The binder, a nanobody, covers a patch of helix, strand and loop on a DUF4365 domain-containing protein from Rhizobiaceae. All structures and binding effects here are computed and would need to be confirmed by experiment.

Target: MITVSHLQESLSIGYVTATAAAARINLSIKREHDYGVDGTFLAMAQRLQGIDADGNEEYRYVESGTKIDFQLKCTTNWEFRGANVAWKAKAQTYNDLVSRPAYAPLLLVLMCLPKDANDWLSATEQQLILKHCCYYAELTGPTLANENSSKLIEIPRANLLTPDAVLTLLSEMETKLAGMF

Starting nanobody: QVQLVESGGGLVQTGDSLRLSCAASGRTSSINGMGWFRQAPGKERELVAAILWSNGLPYYADFAKGRFTISRDNAKNMLYLRMSSLKPEDTAVYYCAASVNRVGLLRAEYYHYWGQGTQVTVSS

Predicted structure:
């Protein structure tokens, strides 16, 4: 029987994997040493490859080169505060999230689980329901000097991680990077 | 198959405004992005502006920012480019293009359907 912490991690990876698949993008989940990056959303596109023997254009599915690194956190200790989801992050986690340069940000993905583990996954013949949802944020600000402290983070509830949200984030990243030249 | 037909090009003077239109027909449900490209004689085709079809999120090339506006009408399958403060440097053939991609809309090789182009000429 796996630990509760490993169960939470596996459920959050399941959420992100299903979301990326529905967005029809590649997902890289890091299996090596954890240095603050848990995975990467990788944009996919169809690119003109050439003309076939019949004169028809041929397209190839490729990674477009646009990507977003993320850190995946899972918690039962969260709450709604009006239009926001509130969560206390450890200082190390917060510092990792705010220390990346603007051209390579680290996206927070927060899986908000119910307190009762019996509510985490419901499976029937008709549907599989994973509660509650992931929310995302790109955090900015100064690092915390005391690495034993914590930081209250508020994430807009509108930042619900959906297939369309992932595609929008990748599109916005692409335009941001194009503007740096 | 998608067909794109541009209209609204012509000869104008420096400082004038012009509105290009693009009518999309055929299997338009597969289109996730559209854009305007232009090509001056002896130059490479370049992006002017792009738009995500679902939510209207636009992108503009640096030369277009503040002067050009891309918009769409989902009900009529129309793409528009309003060009203001036109300069002789804007003289080119303008192409409407459509893509099945949600990302990669800044490069021509990621577009799948192209119009025949409409000439815009800006005189001094």
């Amino acid at each position: 029987m796996i630990t509760v912490s490993h169960l939470q991690e596996s459920l959050s990876i399941g959420y992100v994997t299903a979301t990326a698949a529905a967005a029809r993008i590649n997902l890289s989940i890091k299996r090596e040493h954890d240095y603050g990056v848990d995975g990467t959303f990788l944009a996919m596109a169809q690119r003109l490859q050439g003309i076939d023997a019949d004169g028809n254009e041929e397209y190839r599915y490729v990674e477009s080169g646009t990507k977003i690194d993320f850190q995946l956190k899972c918690t039962t200790n969260w709450e709604f505060r009006g239009a926001n989801v509130a969560w206390k992050a450890k200082a190390q986690t917060y510092n990792d999230l705010v220390s990346r340069p603007a051209y390579a940000p680290l996206l927070l993905v927060l899986m908000c689980l119910p307190k009762d583990a019996n509510d985490w996954l419901s499976a029937t013949e008709q549907q599989l329901i994973l509660k509650h949802c992931c929310y995302y944020a790109e955090l900015t600000g100064p690092t915390l000097a005391n690495e034993n402290s914590s930081k209250l983070i508020e994430i807009p509830r509108a930042n619900l991680l959906t297939p369309d949200a992932v595609l929008t984030l990748l599109s916005e990243m692409e335009t941001k990077l194009a503007g740096m030249f | 198959q998608v067909q794109l037909v541009e209209s609204g090009g012509g000869l104008v003077q420096t400082g004038d405004s012009l509105r290009l239109s693009c009518a999309a027909s055929g299997r338009t449900s597969s289109i996730n992005g559209m854009g305007w490209f232009r090509q001056a004689p002896g130059k490479e085709r370049e992006l002017v502006a792009a738009i995500l079809w679902s939510n209207g999120l636009p992108y503009y090339a640096d030369f277009a920012k503040g002067r050009f506006t891309i918009s769409r009408d989902n009900a009529k399958n129309m793409l528009y480019l309003r060009m203001s403060s036109l300069k002789p440097e804007d003289t080119a053939v303008y192409y409407c293009a459509a893509s099945v991609n949600r990302v990669g809309l800044l490069r021509a090789e990621y577009y799948h359907y192209w119009g025949q182009g409409t000439q815009v000429t800006v005189s001094s």

Numbering is sequential along each chain, not by an antibody scheme. Mutations are always in the binder, and each candidate is built on and compared with the reference, the best design so far.

## Candidate 1

Q: Gly104 in CDR3 hydrogen-bonds through its backbone to target Glu174. What does G104L do?

A: Predicted binding is improved, and G104L enters the reference. Leu104 bonds through its backbone to target Ser171 and packs against it, although binder Arg102 loses its salt bridge to target Asp164. The added side chain probably covers helix surface that glycine cannot.

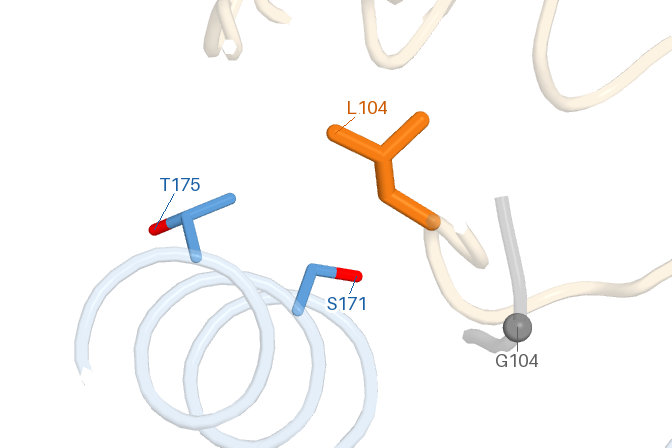
G104L near target Ser171 and Thr175, with the old binder overlaid on the new pose (old side chain gray, new orange, target blue). Each close-up shows one of several predicted models, with close polar atoms joined by dashes; the text goes by what most predictions agree on, which may be fewer bonds.

## Candidate 2

Q: Val100 in CDR3 only grazes target Gln46. How does V100L fare?

A: Predicted binding is essentially unchanged, so the reference stands. Leucine also just brushes Gln46, suggesting that extra hydrocarbon offers this polar neighbour little.

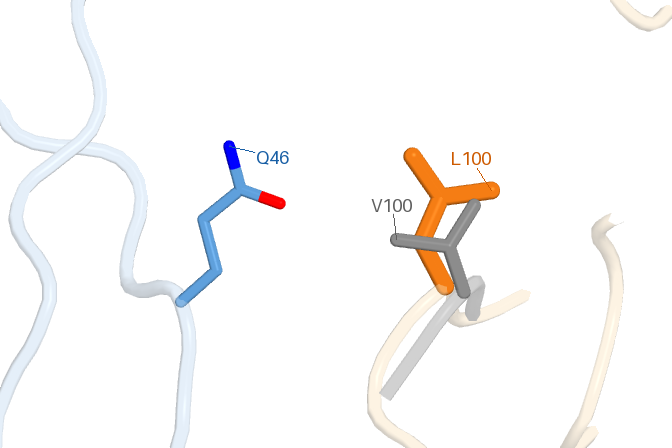
V100L beside target Gln46.

## Candidate 3

Q: Leu52 in CDR2 skims target Thr168 and Ser171, Val100 skims Gln46, and Asn101 packs on Ala45 and bonds to the Gln46 backbone. What follows from L52Y, V100R and N101D?

A: The candidate is superior by the score, and all three are kept. The pose shifts. Tyr52 packs on target Ser171 and bonds to Glu174, Arg100 bonds to Gln46 and rests on target Tyr59, and Asp101 keeps the asparagine's contacts. Binder Gln1 also reaches target Gly55 and Glu57. The new polar contacts plausibly help, but the credit cannot be divided.

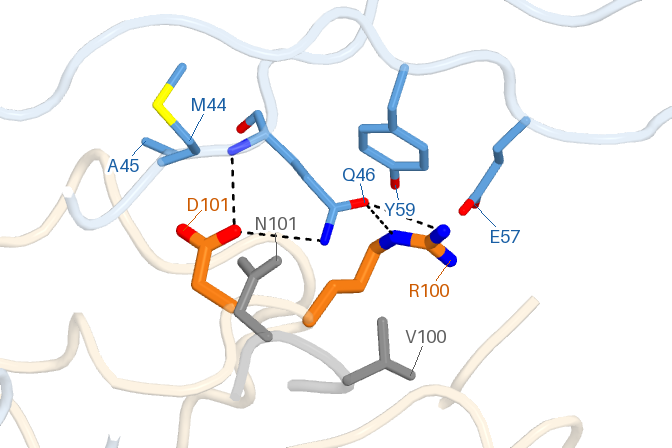
N101D and V100R with target Ala45, Gln46 and Tyr59.

## Candidate 4

Q: Arg100 engages target Gln46 and Tyr59. What is the effect of R100Q?

A: It is predicted to be deleterious, and arginine stays. Gln100 bonds to target Tyr59 but lets go of Gln46, while binder Gln1 loses its contacts. Arginine's long, polar side chain seems better able to span both partners.

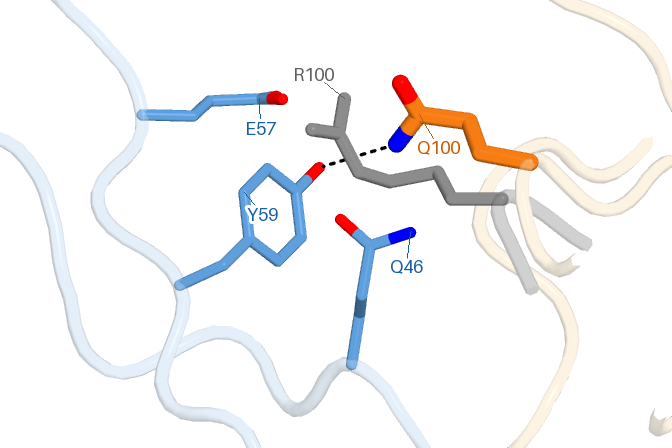
R100Q with target Gln46, Glu57 and Tyr59.

## Candidate 5

Q: Binder Tyr59 in CDR2 packs on target Thr175, and the backbone of Leu105 in CDR3 bonds to Glu174. How do Y59E and L105I compare?

A: Predicted binding is greatly reduced, and neither is kept. Glu59 still packs on Thr175 and adds a hydrogen bond, while Ile105 retains the backbone bond. These contacts do not explain the drop; a negative charge near an acidic helix, or isoleucine's branching, might.

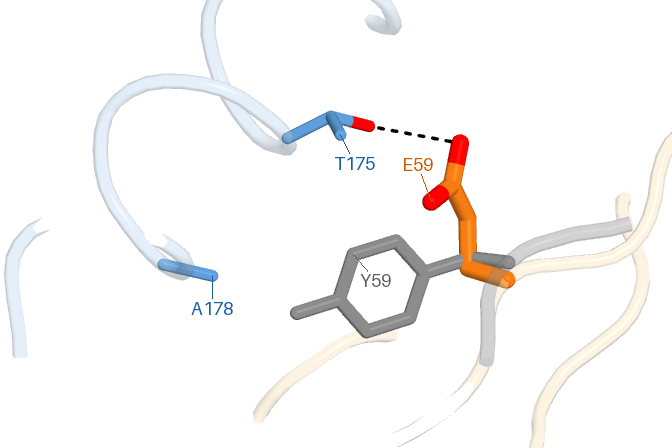
Y59E with target Thr175 and Ala178.

## Candidate 6

Q: Arg107 in CDR3 makes only glancing contact with target Glu174. What happens with R107Y?

A: The candidate is far inferior by the score and is dropped. Tyr107 finds no steady partner. Arginine may complement the nearby negative charge or support the loop's shape, though the contacts cannot settle this.

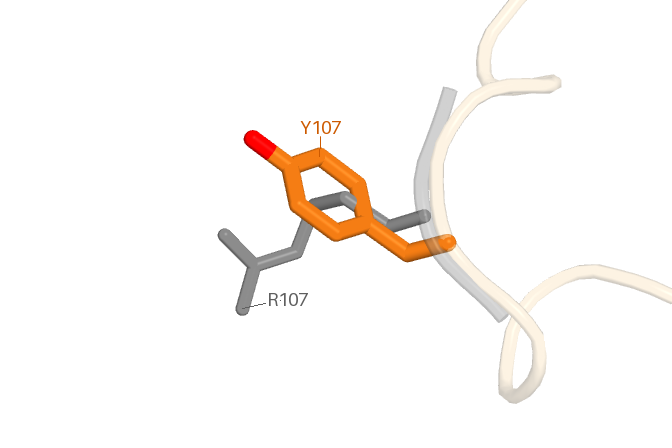
R107Y, with no target residue close enough to show.

## Candidate 7

Q: Tyr113 in CDR3 packs on and hydrogen-bonds to target Glu57. What does Y113N do?

A: Predicted binding falls sharply, so tyrosine remains. Asn113 has no lasting target contact, and binder Gln1 also loses Gly55 and Glu57. Asparagine is probably too short to hold this edge of the interface.

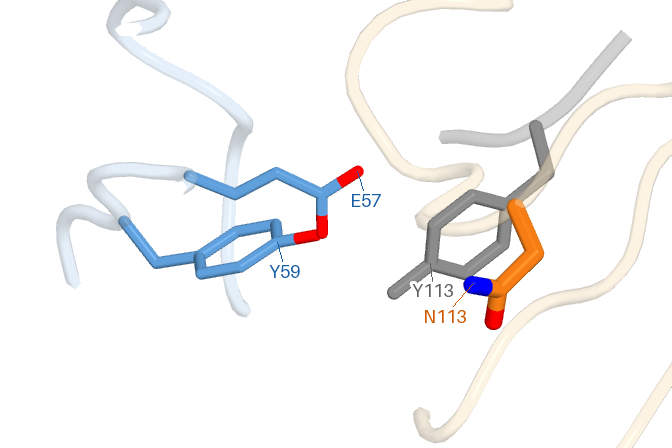
Y113N with target Glu57 and Tyr59.

## Candidate 8

Q: Neither Gly33 in CDR1 nor Pro58 in CDR2 steadily touches the target. What comes of G33S with P58T?

A: The pair is predicted to be beneficial and joins the reference. The new residues make no steady contact either, but binder Leu57 regains target Ser171 and Glu172, and binder Tyr59 regains Ala178, while Tyr52 loses its Glu174 bond. The effect is presumably indirect, through loop shape, and could come from either mutation.

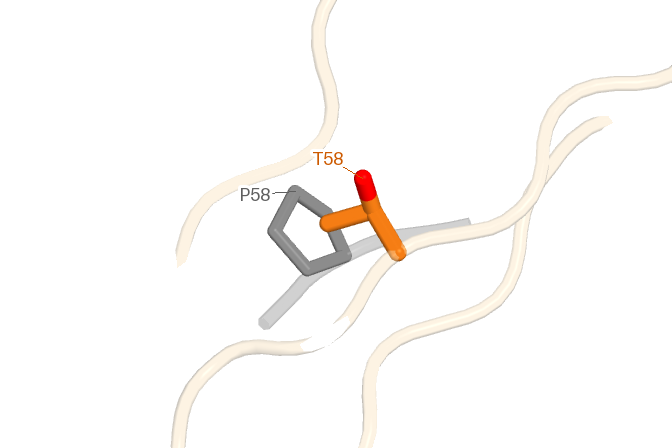
P58T, with no target residue within drawing range.

## Candidate 9

Q: Leu57 in CDR2 lies against target Ser171 and Glu172, while Tyr113 now only brushes target Glu57 and Tyr59. How do L57G and Y113Q fare?

A: They are predicted to be strongly deleterious and are discarded. Neither new residue holds the target, the pose moves, and binder Arg100 loses its packing on target Tyr59. Trimming side chains on both flanks likely loosens the fit, in unknown shares.

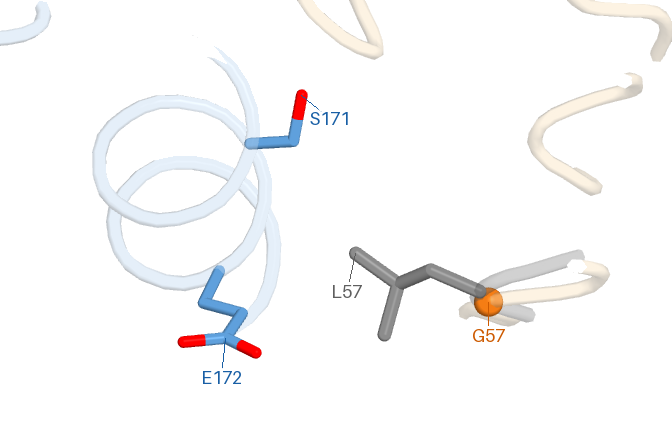
L57G with target Ser171 and Glu172.

## Candidate 10

Q: Leu104 holds target Ser171, and Leu105 packs on Ala45, Ser64 and Glu174. What is the result of L104G with L105Y?

A: By the score this candidate is much inferior, and the reference stands. In a shifted pose, Gly104 returns to its backbone bond with target Glu174, and Tyr105 touches Glu174 and bonds to Thr175, away from Ala45 and Ser64. Given candidate 1, losing Leu104 is a plausible cause, though this pair alone cannot establish it.

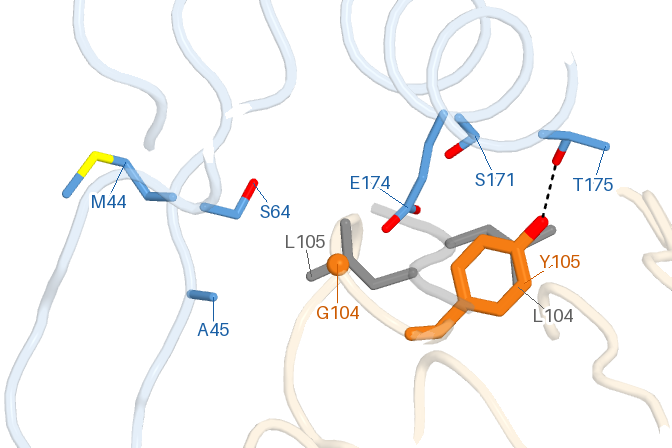
L105Y and L104G with target Ala45, Ser64, Ser171, Glu174 and Thr175.

## Candidate 11

Q: Leu105 sits among target Ala45, Ser64 and Glu174. What does L105Y do alone?

A: Predicted binding is improved, and the mutation is carried forward. Tyr105 keeps all three partners, packs on target Met44, and hydrogen-bonds to Ser64 and the Met44 backbone. Its polar tip appears to suit this site. The comparison also implicates L104G in candidate 10's decline.

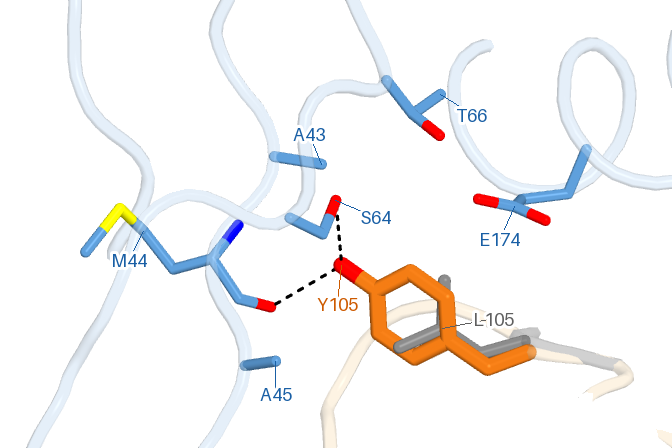
L105Y with target Met44, Ala45, Ser64 and Glu174.

## Candidate 12

Q: Asp101 packs on target Ala45 and bonds to the Gln46 backbone, and Tyr110 in CDR3 packs on Ala45 and Ser64. What about D101Y with Y110F?

A: The candidate is far inferior by the score and is set aside. It has no reliably modelled pose, so its contacts are unknown. A bulky ring at 101 may crowd the strand, or the hydroxyl at 110 may matter.

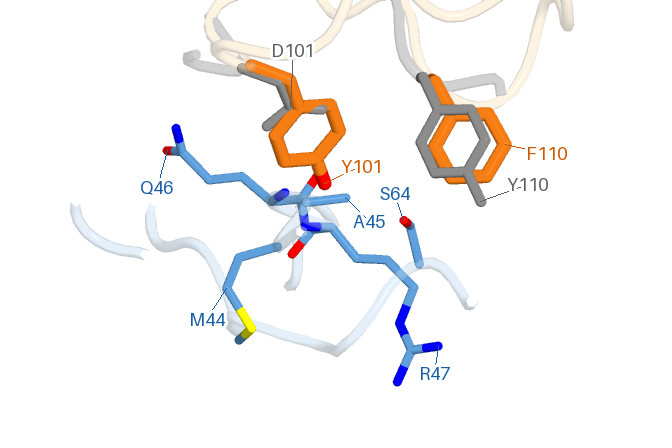
D101Y and Y110F overlaid on the reference pose, near target Ala45, Gln46 and Ser64.

## Candidate 13

Q: Asn55 in CDR2 hydrogen-bonds to target Thr168, and Val103 in CDR3 packs on Leu170 and Ser171. How do N55I and V103Q perform?

A: Predicted binding is much reduced, and both are rejected. Ile55 touches Thr168 without the hydrogen bond, while Gln103 keeps valine's partners and bonds to the Leu170 backbone. Either the lost bond or the burial of a polar group beside leucine could be responsible.

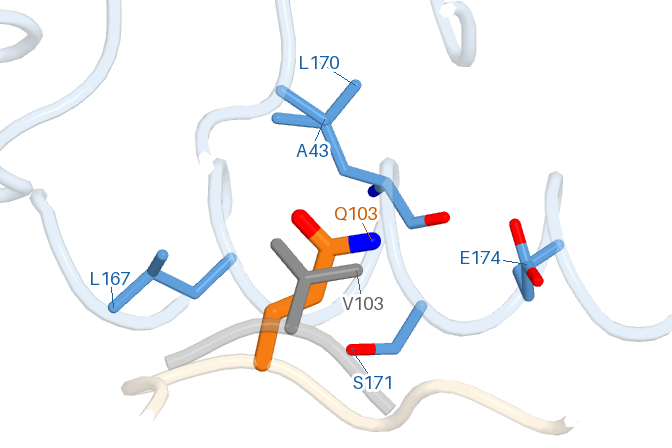
V103Q with target Leu167, Leu170 and Ser171.

## Candidate 14

Q: Binder Leu57 rests on target Ser171 and Glu172. What does L57V change?

A: It is predicted to be deleterious, so leucine stays. Val57 has no steady contact, and binder Asn55 and Tyr59 lose target Thr168 and Ala178 respectively. Like glycine earlier, valine seems too short to reach the helix.

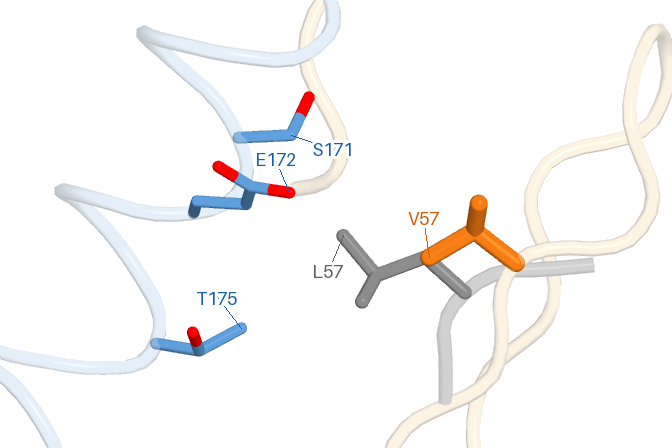
L57V with target Ser171, Glu172 and Thr175.

## Candidate 15

Q: Tyr105 contacts target Met44, Ala45, Ser64 and Glu174. What is the effect of Y105N?

A: It is predicted to be roughly neutral, and the reference keeps tyrosine. Asn105 merely skims Ala45, Ser64 and Glu174, so the ring's contacts appear dispensable. Packing gained elsewhere, such as binder Val103 on target Leu167, may compensate.

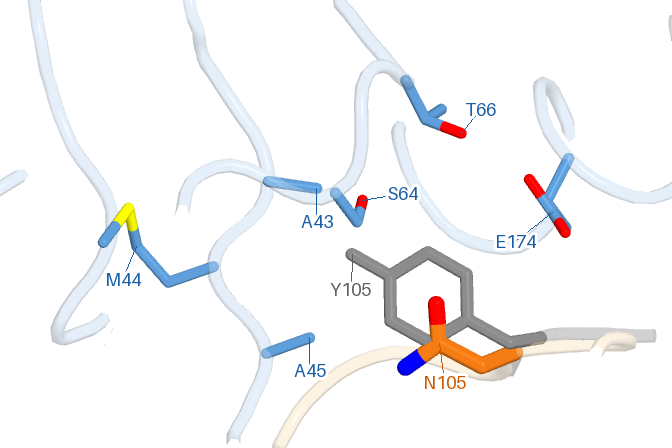
Y105N with target Met44, Ala45, Ser64 and Glu174.

## Candidate 16

Q: Tyr52 now lightly touches target Leu167, Thr168 and Ser171, while Tyr105 bonds to Met44 and Ser64. How do Y52L and Y105F fare?

A: The candidate is inferior by the score, and both tyrosines remain. Leu52 grazes Ser171, and Phe105 retains only Glu174. A ring without a hydroxyl may suit this partly polar site poorly, but Y52L could equally be the cause.

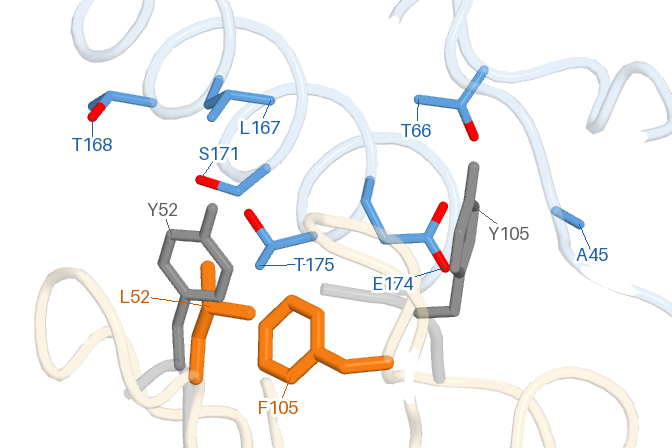
Y105F and Y52L with target Ala45, Ser171 and Glu174.

## Candidate 17

Q: Tyr105 lies between the target's strand and Glu174, and Leu106 in CDR3 packs on Thr175. What follows from Y105E and L106F?

A: Predicted binding is greatly reduced, and neither is adopted. No dependable pose emerges. Repulsion between Glu105 and target Glu174, or crowding by Phe106, are possible but unverified explanations.

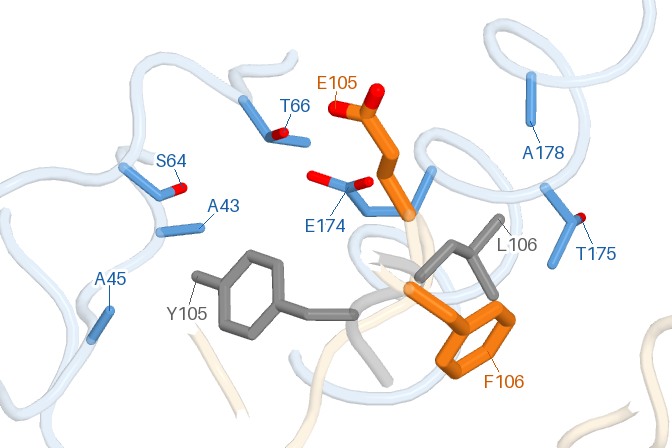
Y105E and L106F overlaid on the reference pose, near target Ser64, Glu174 and Thr175.

## What the target favors

The best design is candidate 11, carrying G33S, L52Y, P58T, V100R, N101D, G104L and L105Y. It is far superior to the start by the score, and its interface is modelled with confidence.

Final nanobody: QVQLVESGGGLVQTGDSLRLSCAASGRTSSINSMGWFRQAPGKERELVAAIYWSNGLTYYADFAKGRFTISRDNAKNMLYLRMSSLKPEDTAVYYCAASRDRVLYLRAEYYHYWGQGTQVTVSS

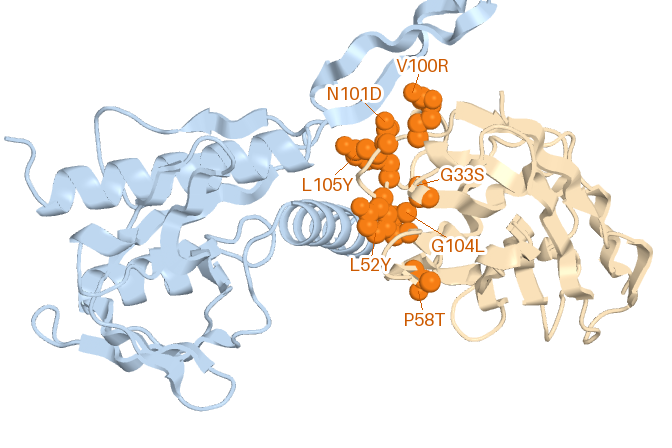
The final complex, with the target pale blue, the binder pale orange and the mutated side chains as orange spheres.

Along the target helix, the predictions favor leucine at binder positions 104 and 57, both packing on Ser171. Along the strands, they favor long side chains that can hydrogen-bond: Arg100 for target Gln46 and Tyr59, and Tyr113 for target Glu57. Between these surfaces, position 105 does well with an uncharged polar group, either tyrosine or asparagine. Arg107 is worth keeping despite its scant contact, as is the Ser33 and Thr58 pair.

Binder Asn55, Tyr59, Asp101, Val103, Leu106 and Tyr110 also line the interface, but were changed only in combinations, so their individual needs are less certain. The predictions argue against shortening the side chains at 57, 104 or 113 and against swapping out Arg100 or Arg107. More tentatively, they disfavor new negative charge beside the acidic helix and bulky rings at 101 or 106.